# Reshaping a minibinder against a Saprospira grandis ABM domain protein

The target is an ABM domain-containing protein from Saprospira grandis.

Target sequence: MKEQKLTIVAQLEVKAEKVEFIKEELFKLVSATRLEEGCITYDLNQDLKDPNSFLIYELWESRALWEQHMQSEHLLAYREAAADALVQFSVQEMQGLEP

Starting minibinder: RFDFDEFWSEFLRRFREFRRRNPRPSAAELRRFFREQMAELFREFFGNGRTFSAEEFREFVRAERRLRRFARDVLLLLALND

Here is the predicted structure of the unmutated complex.
């Protein structure tokens, strides 16, 4: 009866000269996103071997709430700020599995 | 690959159909319609691939901005003609 939780793995590679700028923007995004309805987990990670690569692990109560997040003002602001800093971006939509 | 021009043409077709079925929509009905179209943009963009180039990301940002501007303009016209 409850909507199924949604796992998101977002990955980005940024221009080397933009790494510190993007980290600050991502910290703002994380802080705002963690306050959203339906956000269970929103964890930013940097690759230990490639400092230009980041991964965000996300867990949402539902797809609808994740889609609401995708339209949020803070994510829009992030996308505007990041437009010239990204080299590559990926999003994987996943379902949690239980043993 | 995501095709913005194809999405935009389909969006305009959906908007014309929405207006035909709702010739005097409320602001709430319009906001719901545009929110649903924004969600569709995200689904189509992310549904056509898992990895996106810098150019594809910028095209997505431009598409989002264009749709938000269209929605804002339609809602403004409704308010001014009320």
């Amino acid at each position: 009866m409850k909507e199924q939780k949604l796992t998101i793995v977002a990955q980005l590679e940024v221009k080397a000269e933009k790494v510190e700028f993007i980290k600050e923007e991502l910290f703002k995004l994380v802080s705002a996103t963690r306050l959203e309805e339906g956000c269970i987990t929103y964890d930013l990670n940097q690759d230990l071997k490639d400092p230009n690569s980041f991964l965000i692990y996300e867990l949402w109560e539902s797809r609808a709430l994740w889609e609401q997040h995708m339209q949020s003002e803070h994510l829009l602001a992030y996308r505007e700020a990041a437009a010239d800093a990204l080299v590559q971006f990926s999003v994987q939509e996943m379902q949690g599995l239980e043993p | 690959r995501f095709d913005f021009d194809e999405f935009w043409s389909e969006f305009l077709r959906r908007f014309r159909e929405f207006r035909r079925r709702n010739p005097r929509p409320s602001a709430a009905e319009l906001r719901r319609f545009f929110r649903e179209q924004m969600a569709e943009l995200f689904r189509e963009f992310f549904g056509n691939g898992r990895t996106f180039s810098a150019e594809e990301f910028r095209e997505f940002v431009r598409a989002e901005r264009r749709l938000r501007r269209f929605a804002r303009d339609v809602l403004l016209l409704l308010a001014l003609n009320d």

All structures and binding outcomes described here are computed, and none is measured.

## 1. What does Arg50→Ala + Glu64→Asp do to the binder?

It makes a far poorer predicted binder than the starting design, which remains the parent, the design on which replacements are made. In the parent, loop residue Arg50 forms a backbone hydrogen bond with target Val91, while Glu64 on helix 3 rests against target Leu76 and makes a salt bridge with target Arg79. Aspartate keeps the charge with less reach, but the variant cannot be placed reliably on the target, so the cause is unclear.

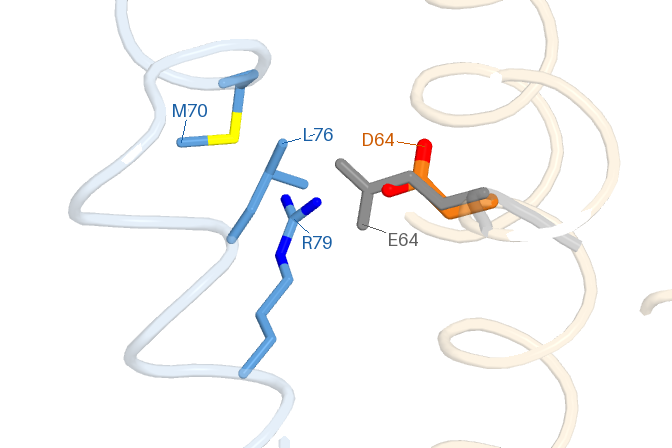
Glu64→Asp near target Met70, Leu76 and Arg79, with the old side chain gray, the new one orange and target residues blue. The close-ups each come from a single predicted structure, whose polar contacts are dashed; only those that persist from model to model count as bonds in the text.

## 2. How does Arg35→Ala + Phe52→Leu fare?

Predicted binding is about the same, and the parent stays. On helix 2, Ala35 loses the backbone hydrogen bond to target Gln71. In the loop, Leu52 gives up the ring's packing against target Phe89 but keeps the backbone bond to it. Binder Phe57 now meets that target ring, and binder Phe42 gains target Trp66 and Val91, which may offset the losses, among them the salt bridge from binder Arg43 to target Glu67.

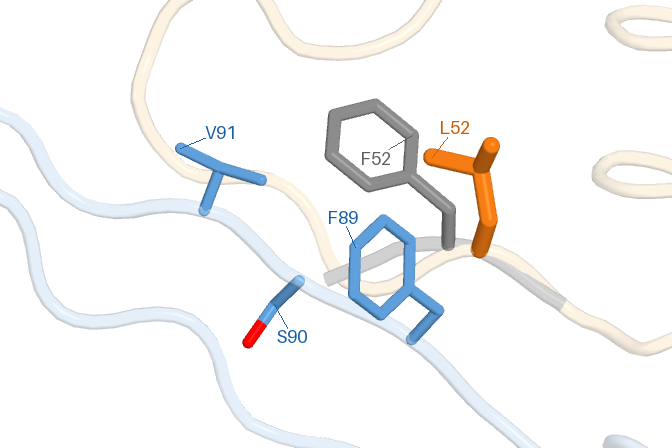
Phe52→Leu beside target Phe89, Ser90 and Val91.

## 3. What follows from Phe46→Met + Glu64→Leu?

The modelled interface deteriorates sharply, and the pair is dropped. The parent's Phe46, on helix 2, lies against a hydrophobic patch of target Met70, Phe89 and Val91. Methionine trades that rigid ring for a flexible chain, and Leu64 cannot form a salt bridge with target Arg79. Either could matter, but no dependable bound structure emerges to tell them apart.

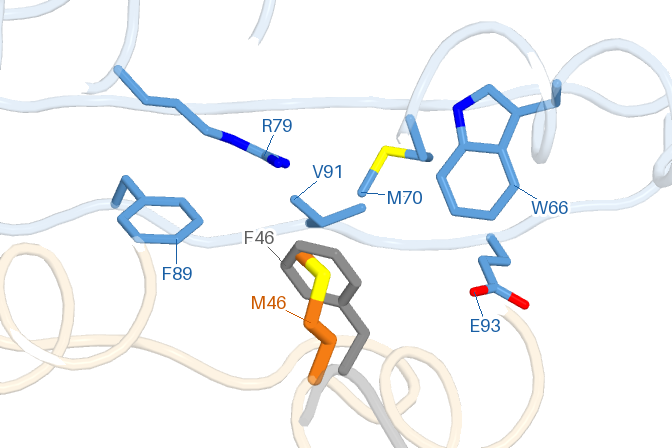
Phe46→Met among target Trp66, Met70, Phe89 and Val91.

## 4. What about Phe57→Arg + Arg58→Lys + Glu64→Arg?

This variant underperforms badly in silico and has no well-defined position on the target. In the parent's helix 3, Phe57 nestles against target Arg79, Ala83 and Leu86, and Arg58 also leans on target Ala83. The replacements put a charge into that largely nonpolar contact and reverse the charge facing target Arg79, so repulsion is a plausible explanation.

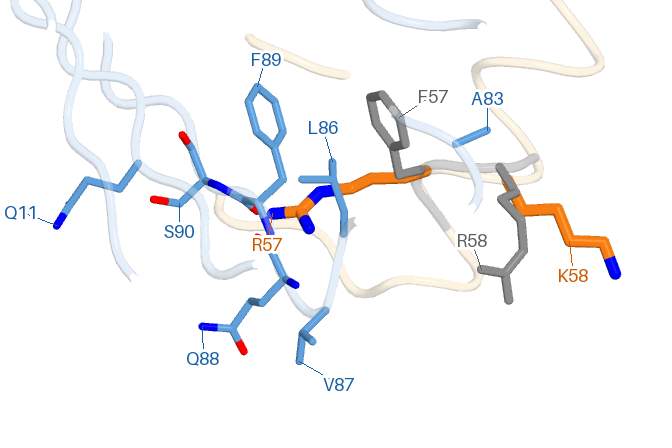
Phe57→Arg + Arg58→Lys, overlaid on the parent's pose, near target Ala83, Leu86, Val87 and Phe89.

## 5. How does Ala39→Leu + Phe52→Leu compare?

It outperforms the parent in silico and takes its place. Ala39 on helix 2 hardly reaches the target, whereas the longer leucine lies against target Glu67. Binder Leu52 again keeps only the backbone bond to target Phe89, and binder Phe42 again gains target Trp66 and Val91. Round 2 shared Leu52 without a gain, which hints that filling space at position 39 helps, though neither round isolates it.

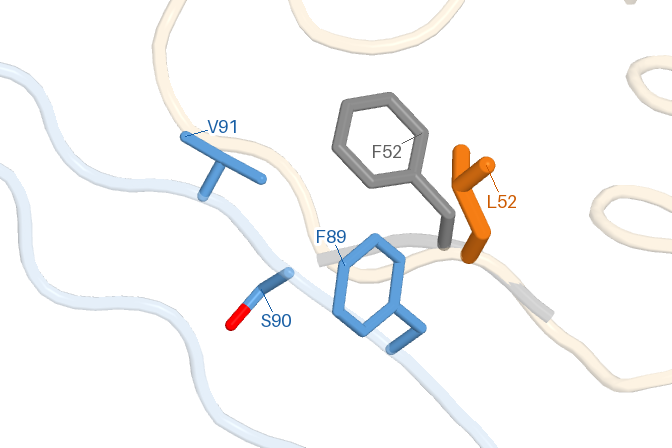
Phe52→Leu alongside target Phe89, Ser90 and Val91.

## 6. Does Gly49→Ala + Arg58→Gln make a difference?

The variant is roughly level by the score and is not kept. Binder Arg58 touches target Ala83 but sits near the like charge of target Lys15. Glutamine removes that charge and hydrogen bonds to target Asp84 and the Ala83 backbone. Meanwhile binder Arg68 loses a salt bridge to target Glu73, perhaps cancelling any benefit. Loop position 49 only grazes the target either way.

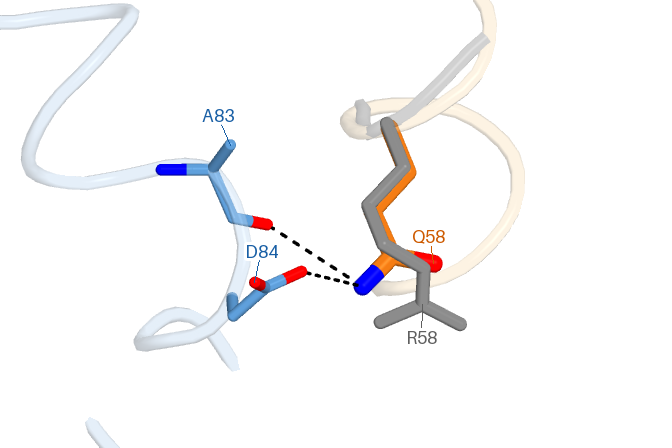
Arg58→Gln next to target Ala83 and Asp84.

## 7. What happens with Leu52→Tyr + Arg65→Asn?

Predicted binding is weaker, so the parent stands. Binder Tyr52 restores aromatic packing on target Phe89. On helix 3, however, Asn65 offers target Glu80 a neutral hydrogen bond and packing where arginine made a salt bridge. Binder Arg35 and Phe42 also lose packing on target Gln71 and Val91, respectively. These losses may outweigh the recovered ring contact.

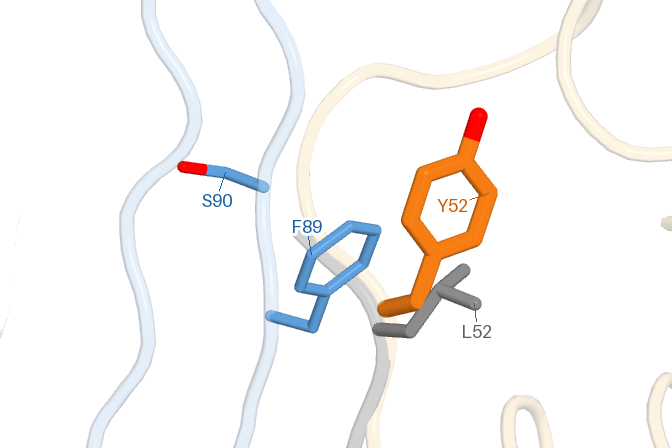
Leu52→Tyr beside target Phe89 and Ser90.

## 8. What is the effect of Arg35→Asn + Arg43→Lys + Glu64→Val?

The result is inferior by the score and is set aside. Binder Asn35 still touches target Gln71 but lacks the backbone bond. Lys43 on helix 2, although positive, does not hold the salt bridge to target Glu67, and binder Val64 loses target Arg79 and scarcely reaches target Leu76. Losing charge pairs on both helices together is a likely cost.

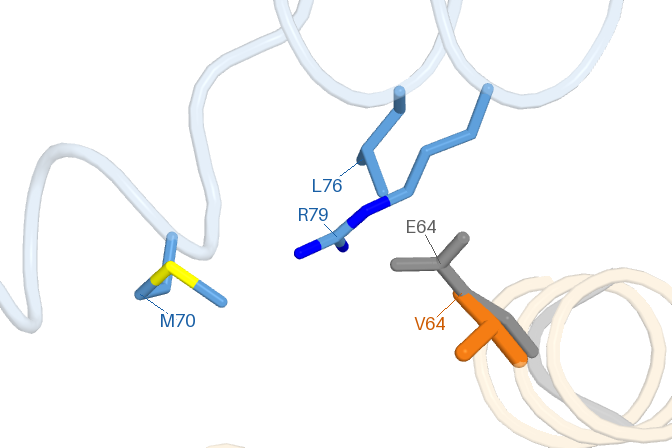
Glu64→Val near target Met70, Leu76 and Arg79.

## 9. Where does Gly49→Leu + Phe60→Glu lead?

It leads to much weaker predicted binding, with no trustworthy model of the complex. The parent's Phe60, on helix 3, lies against target Arg79, and an aromatic face suits arginine's flat, charged group. Glutamate removes that face, while leucine adds bulk and restricts the loop at a glycine that only brushed the target. Either could be responsible.

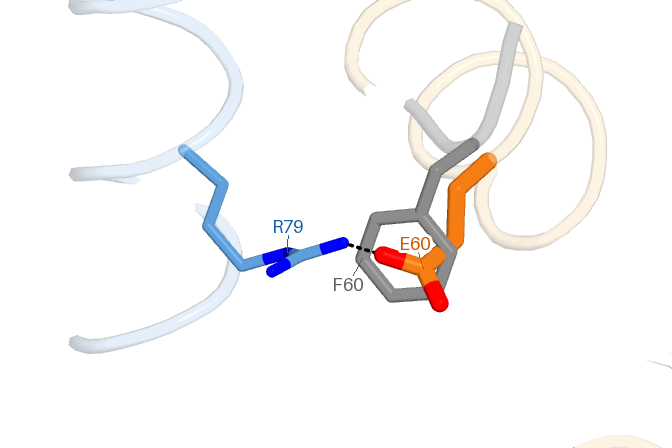
Phe60→Glu beside target Arg79.

## 10. How does the design respond to Arg35→His + Phe57→Val?

Its predicted binding hardly moves, and the parent is retained. Binder Phe57 spans target Arg79, Ala82, Ala83, Leu86 and Phe89, of which the small valine keeps only Leu86. Binder His35 adds a hydrogen bond to target Gln71 and packing on target Glu67, although binder Arg43 loses its salt bridge. Gains at one site may balance losses at the others.

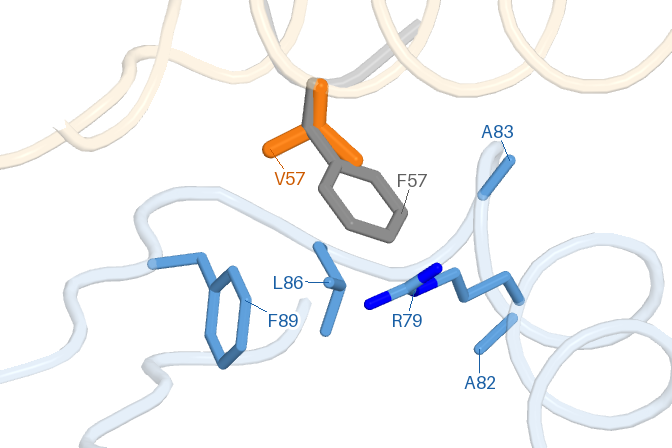
Phe57→Val among target Arg79, Ala82, Ala83, Leu86 and Phe89.

## 11. What comes of Phe46→Trp + Val61→Arg?

The variant is far inferior by the score, and its placement on the target is uncertain. Tryptophan may be too large for the space binder Phe46 fills against target Phe89 and Val91. Val61 on helix 3 fits against target Arg79, Glu80 and Ala83, where a long, charged arginine could crowd the helices. Neither is kept.

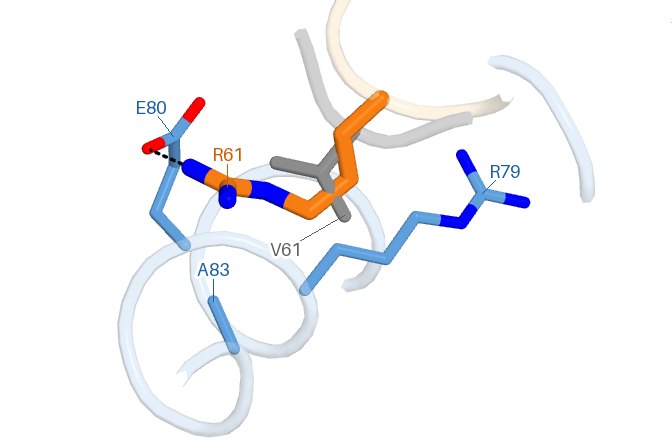
Val61→Arg facing target Arg79, Glu80 and Ala83.

## 12. How does Leu39→Phe + Phe57→Met + Arg68→Lys perform?

It underperforms the parent in silico by a wide margin. Binder Phe39 still meets target Glu67, and Lys68 on helix 3 preserves the salt bridge to target Glu73 and the contact with target Leu76. Binder Met57 keeps only target Arg79 and Leu86, yet valine kept less in round 10 with no overall penalty. The contacts do not explain so large a drop.

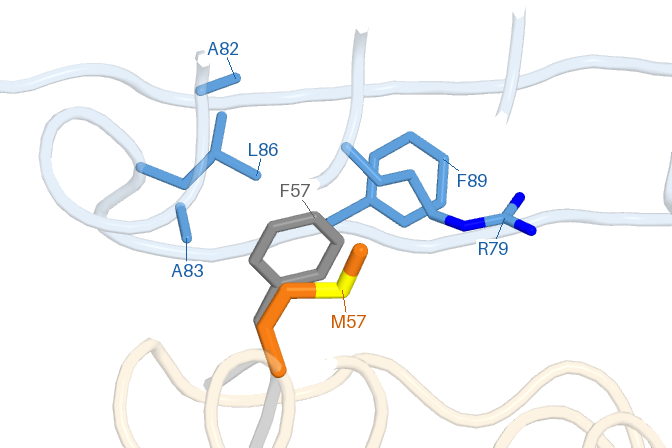
Phe57→Met with target Arg79, Ala82, Ala83, Leu86 and Phe89.

## 13. What does Phe42→Asn + Phe46→Leu + Val61→Asn bring?

The modelled interface deteriorates, leaving the parent in place. Phe42 on helix 2 covers target Trp66, Met70 and Val91, whereas asparagine leaves them and hydrogen bonds to target Arg79. Binder Asn61 loses valine's close fit, while binder Leu46 retains target Phe89 and Val91. Lost nonpolar packing at the asparagines seems the likelier cause.

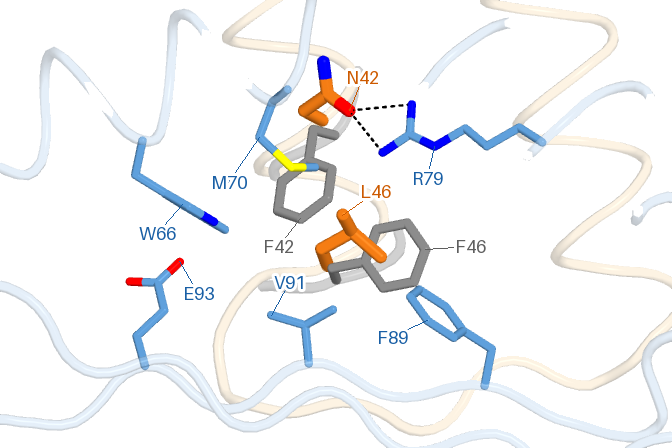
Phe42→Asn + Phe46→Leu near target Trp66, Met70, Arg79, Phe89 and Val91.

## 14. What happens with Arg35→Ala + Phe46→Leu + Phe57→Tyr?

Predicted binding is stronger, and all three replacements pass into the new parent. Binder Ala35 touches target Gln71 without the backbone bond. Binder Leu46 keeps target Phe89 and exchanges target Val91 for Ser90. Binder Tyr57 holds a ring against target Ala83, Leu86 and Phe89 but lets go of Arg79 and Ala82. These contacts offer no clear reason for the gain, and no single replacement can be credited.

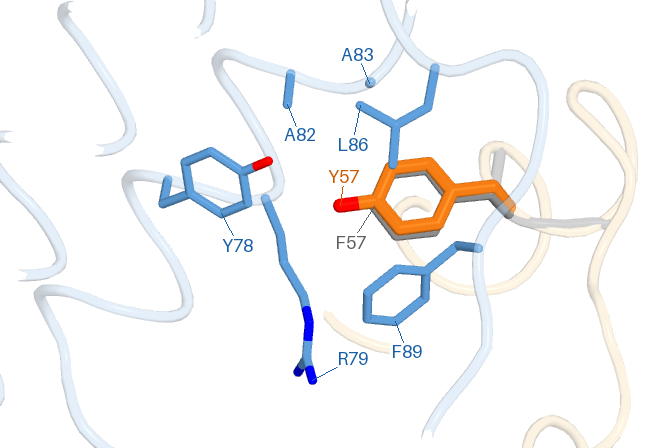
Phe57→Tyr among target Tyr78, Arg79, Ala83, Leu86 and Phe89.

## 15. How does Leu39→Phe + Arg43→Lys + Glu64→Ile fare?

It is a poorer predicted binder and is discarded. Binder Phe39 extends beyond target Glu67 to Trp66 and Met70. However, binder Lys43 again fails to pair with target Glu67, and binder Ile64 keeps target Leu76 but loses Arg79. The same salt bridges vanished in round 8, and extra hydrophobic contact apparently does not make up for them.

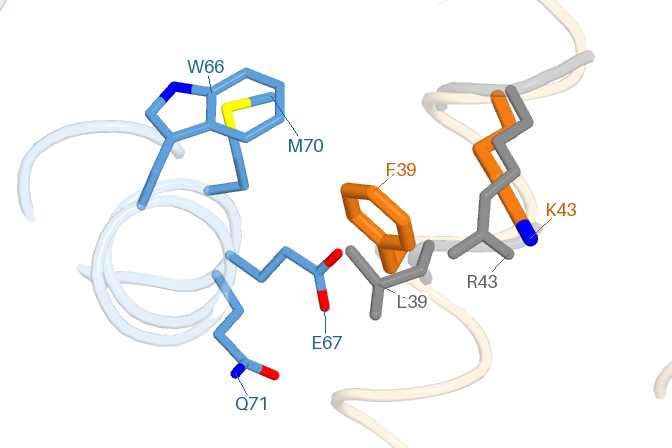
Leu39→Phe + Arg43→Lys beside target Trp66, Glu67, Met70 and Gln71.

## 16. What about Phe60→Glu + Arg68→His?

The modelled interface deteriorates greatly, and the parent stays. Binder Glu60 forms a salt bridge with target Arg79, and binder His68 hydrogen bonds to target Glu73. These polar links displace packing on target Arg79 and Leu76, and binder Phe42 slips off target Val91. Together with round 9, this suggests that a ring serves position 60 better than a complementary charge, though Glu60 is never tested alone.

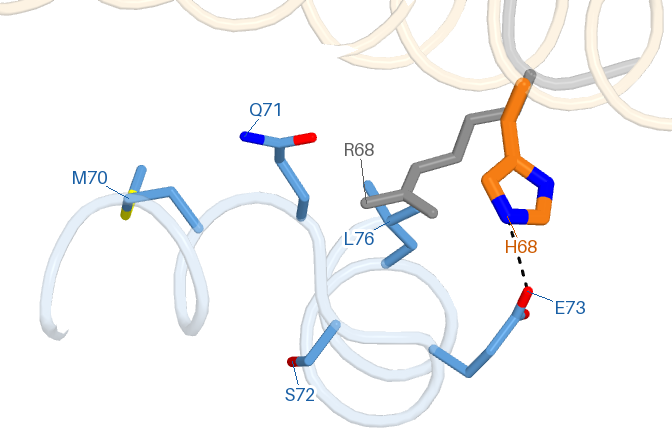
Arg68→His near target Gln71, Glu73 and Leu76.

## 17. What is the effect of Met38→Arg + Ala54→Gly?

The modelled interface improves, making this variant the parent. Met38 on helix 2 has no lasting contact in the outgoing parent, while arginine's long, polar side chain hydrogen bonds to target Gln71. On helix 3, Gly54 gives up packing on target Val87 but keeps the backbone bond. Binder Ala35 also gains a backbone bond to target Gln71, and binder Arg58 bonds to the backbone of target Ala83. The added hydrogen bonding may account for the gain.

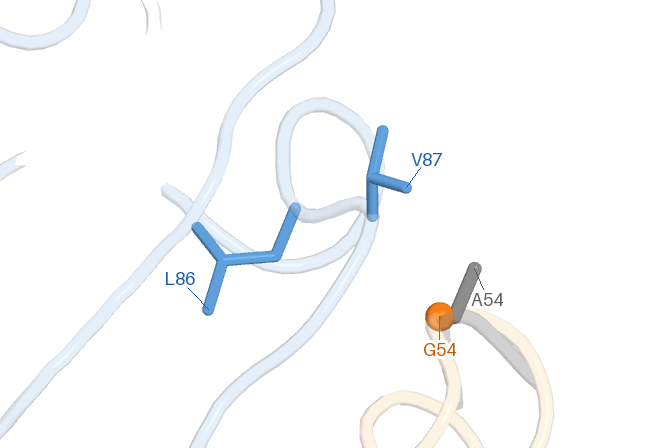
Ala54→Gly beside target Leu86 and Val87.

## 18. Does Tyr57→Phe + Glu64→Asp change the prediction?

It changes little, so the pair is not adopted. Binder Phe57 keeps tyrosine's contacts and adds target Ala82. The shorter Asp64 falls almost out of reach of target Leu76 and Arg79, while binder Arg58 gains a possibly compensating salt bridge to target Asp84. The Glu64 salt bridge is thus dispensable in this setting, which cautions against blaming round 1 on aspartate alone.

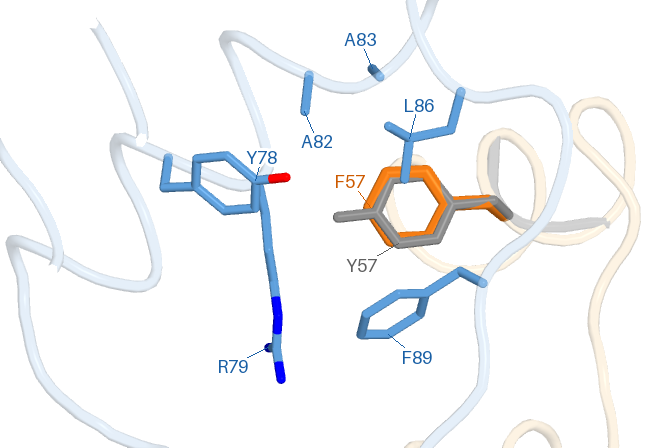
Tyr57→Phe among target Arg79, Ala82, Ala83, Leu86 and Phe89.

## 19. How does Ala35→Met + Ser53→Asn compare?

It performs on a par with the parent in silico and is not carried forward. Binder Met35 rests on target Gln71 without alanine's backbone bond, and loop position 53 only skims target Val87 with either side chain. Binder Leu39 loses target Met70, and binder Arg58 trades its bond to target Ala83 for contact with target Asp84. Both replaced sites appear tolerant.

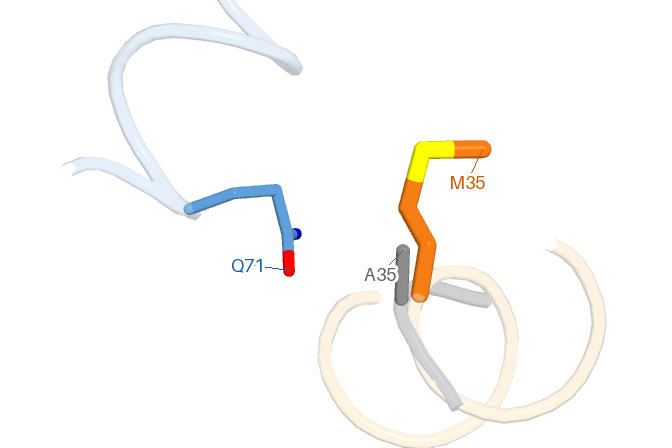
Ala35→Met next to target Gln71.

## Which design comes out on top?

The round 17 design does, and it is a far better predicted binder than the start. It carries Arg35→Ala + Met38→Arg + Ala39→Leu + Phe46→Leu + Phe52→Leu + Ala54→Gly + Phe57→Tyr, and its interface is modelled with confidence.

Final sequence: RFDFDEFWSEFLRRFREFRRRNPRPSAAELRRFFAEQRLELFREFLGNGRTLSGEEYREFVRAERRLRRFARDVLLLLALND

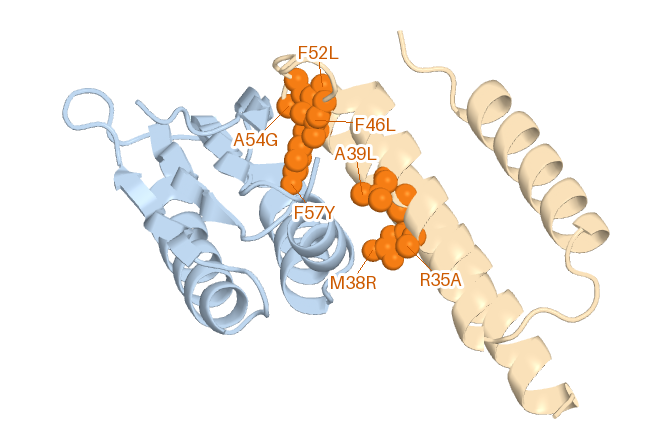
The final complex, with the target pale blue, the binder pale orange and side chains that differ from the start as orange spheres.

## What does this target want from a binder?

Every round combines replacements, so preferences at single positions are inferences. The predictions favor a hydrophobic centre, with binder Phe42 on target Trp66, Met70 and Val91, binder Leu39 on target Glu67 and Met70, and binder Leu46 on target Phe89. On helix 3 they favor tyrosine or phenylalanine at 57 against target Ala83, Leu86 and Phe89, with a ring at 60 and a compact valine at 61 around target Arg79.

Around that centre, the favored design pairs the backbone of binder positions 52 and 54 with target strand residues Phe89 and Val87, for which leucine and glycine suffice. Binder Arg38 hydrogen bonds to target Gln71, and binder Arg43, Glu64 and Arg65 meet opposite charges on target Glu67, Arg79 and Glu80, respectively. Binder position 35 accepts varied side chains.

The predictions disfavor variants with polar or charged residues at binder positions 42, 60 or 61, arginine at 57, phenylalanine at 39, tryptophan at 46, methionine at 46 or 57, or a nonpolar or positive residue at 64. The salt bridge at either 43 or 64 can go when other contacts form, but designs that lose both are poorer predicted binders.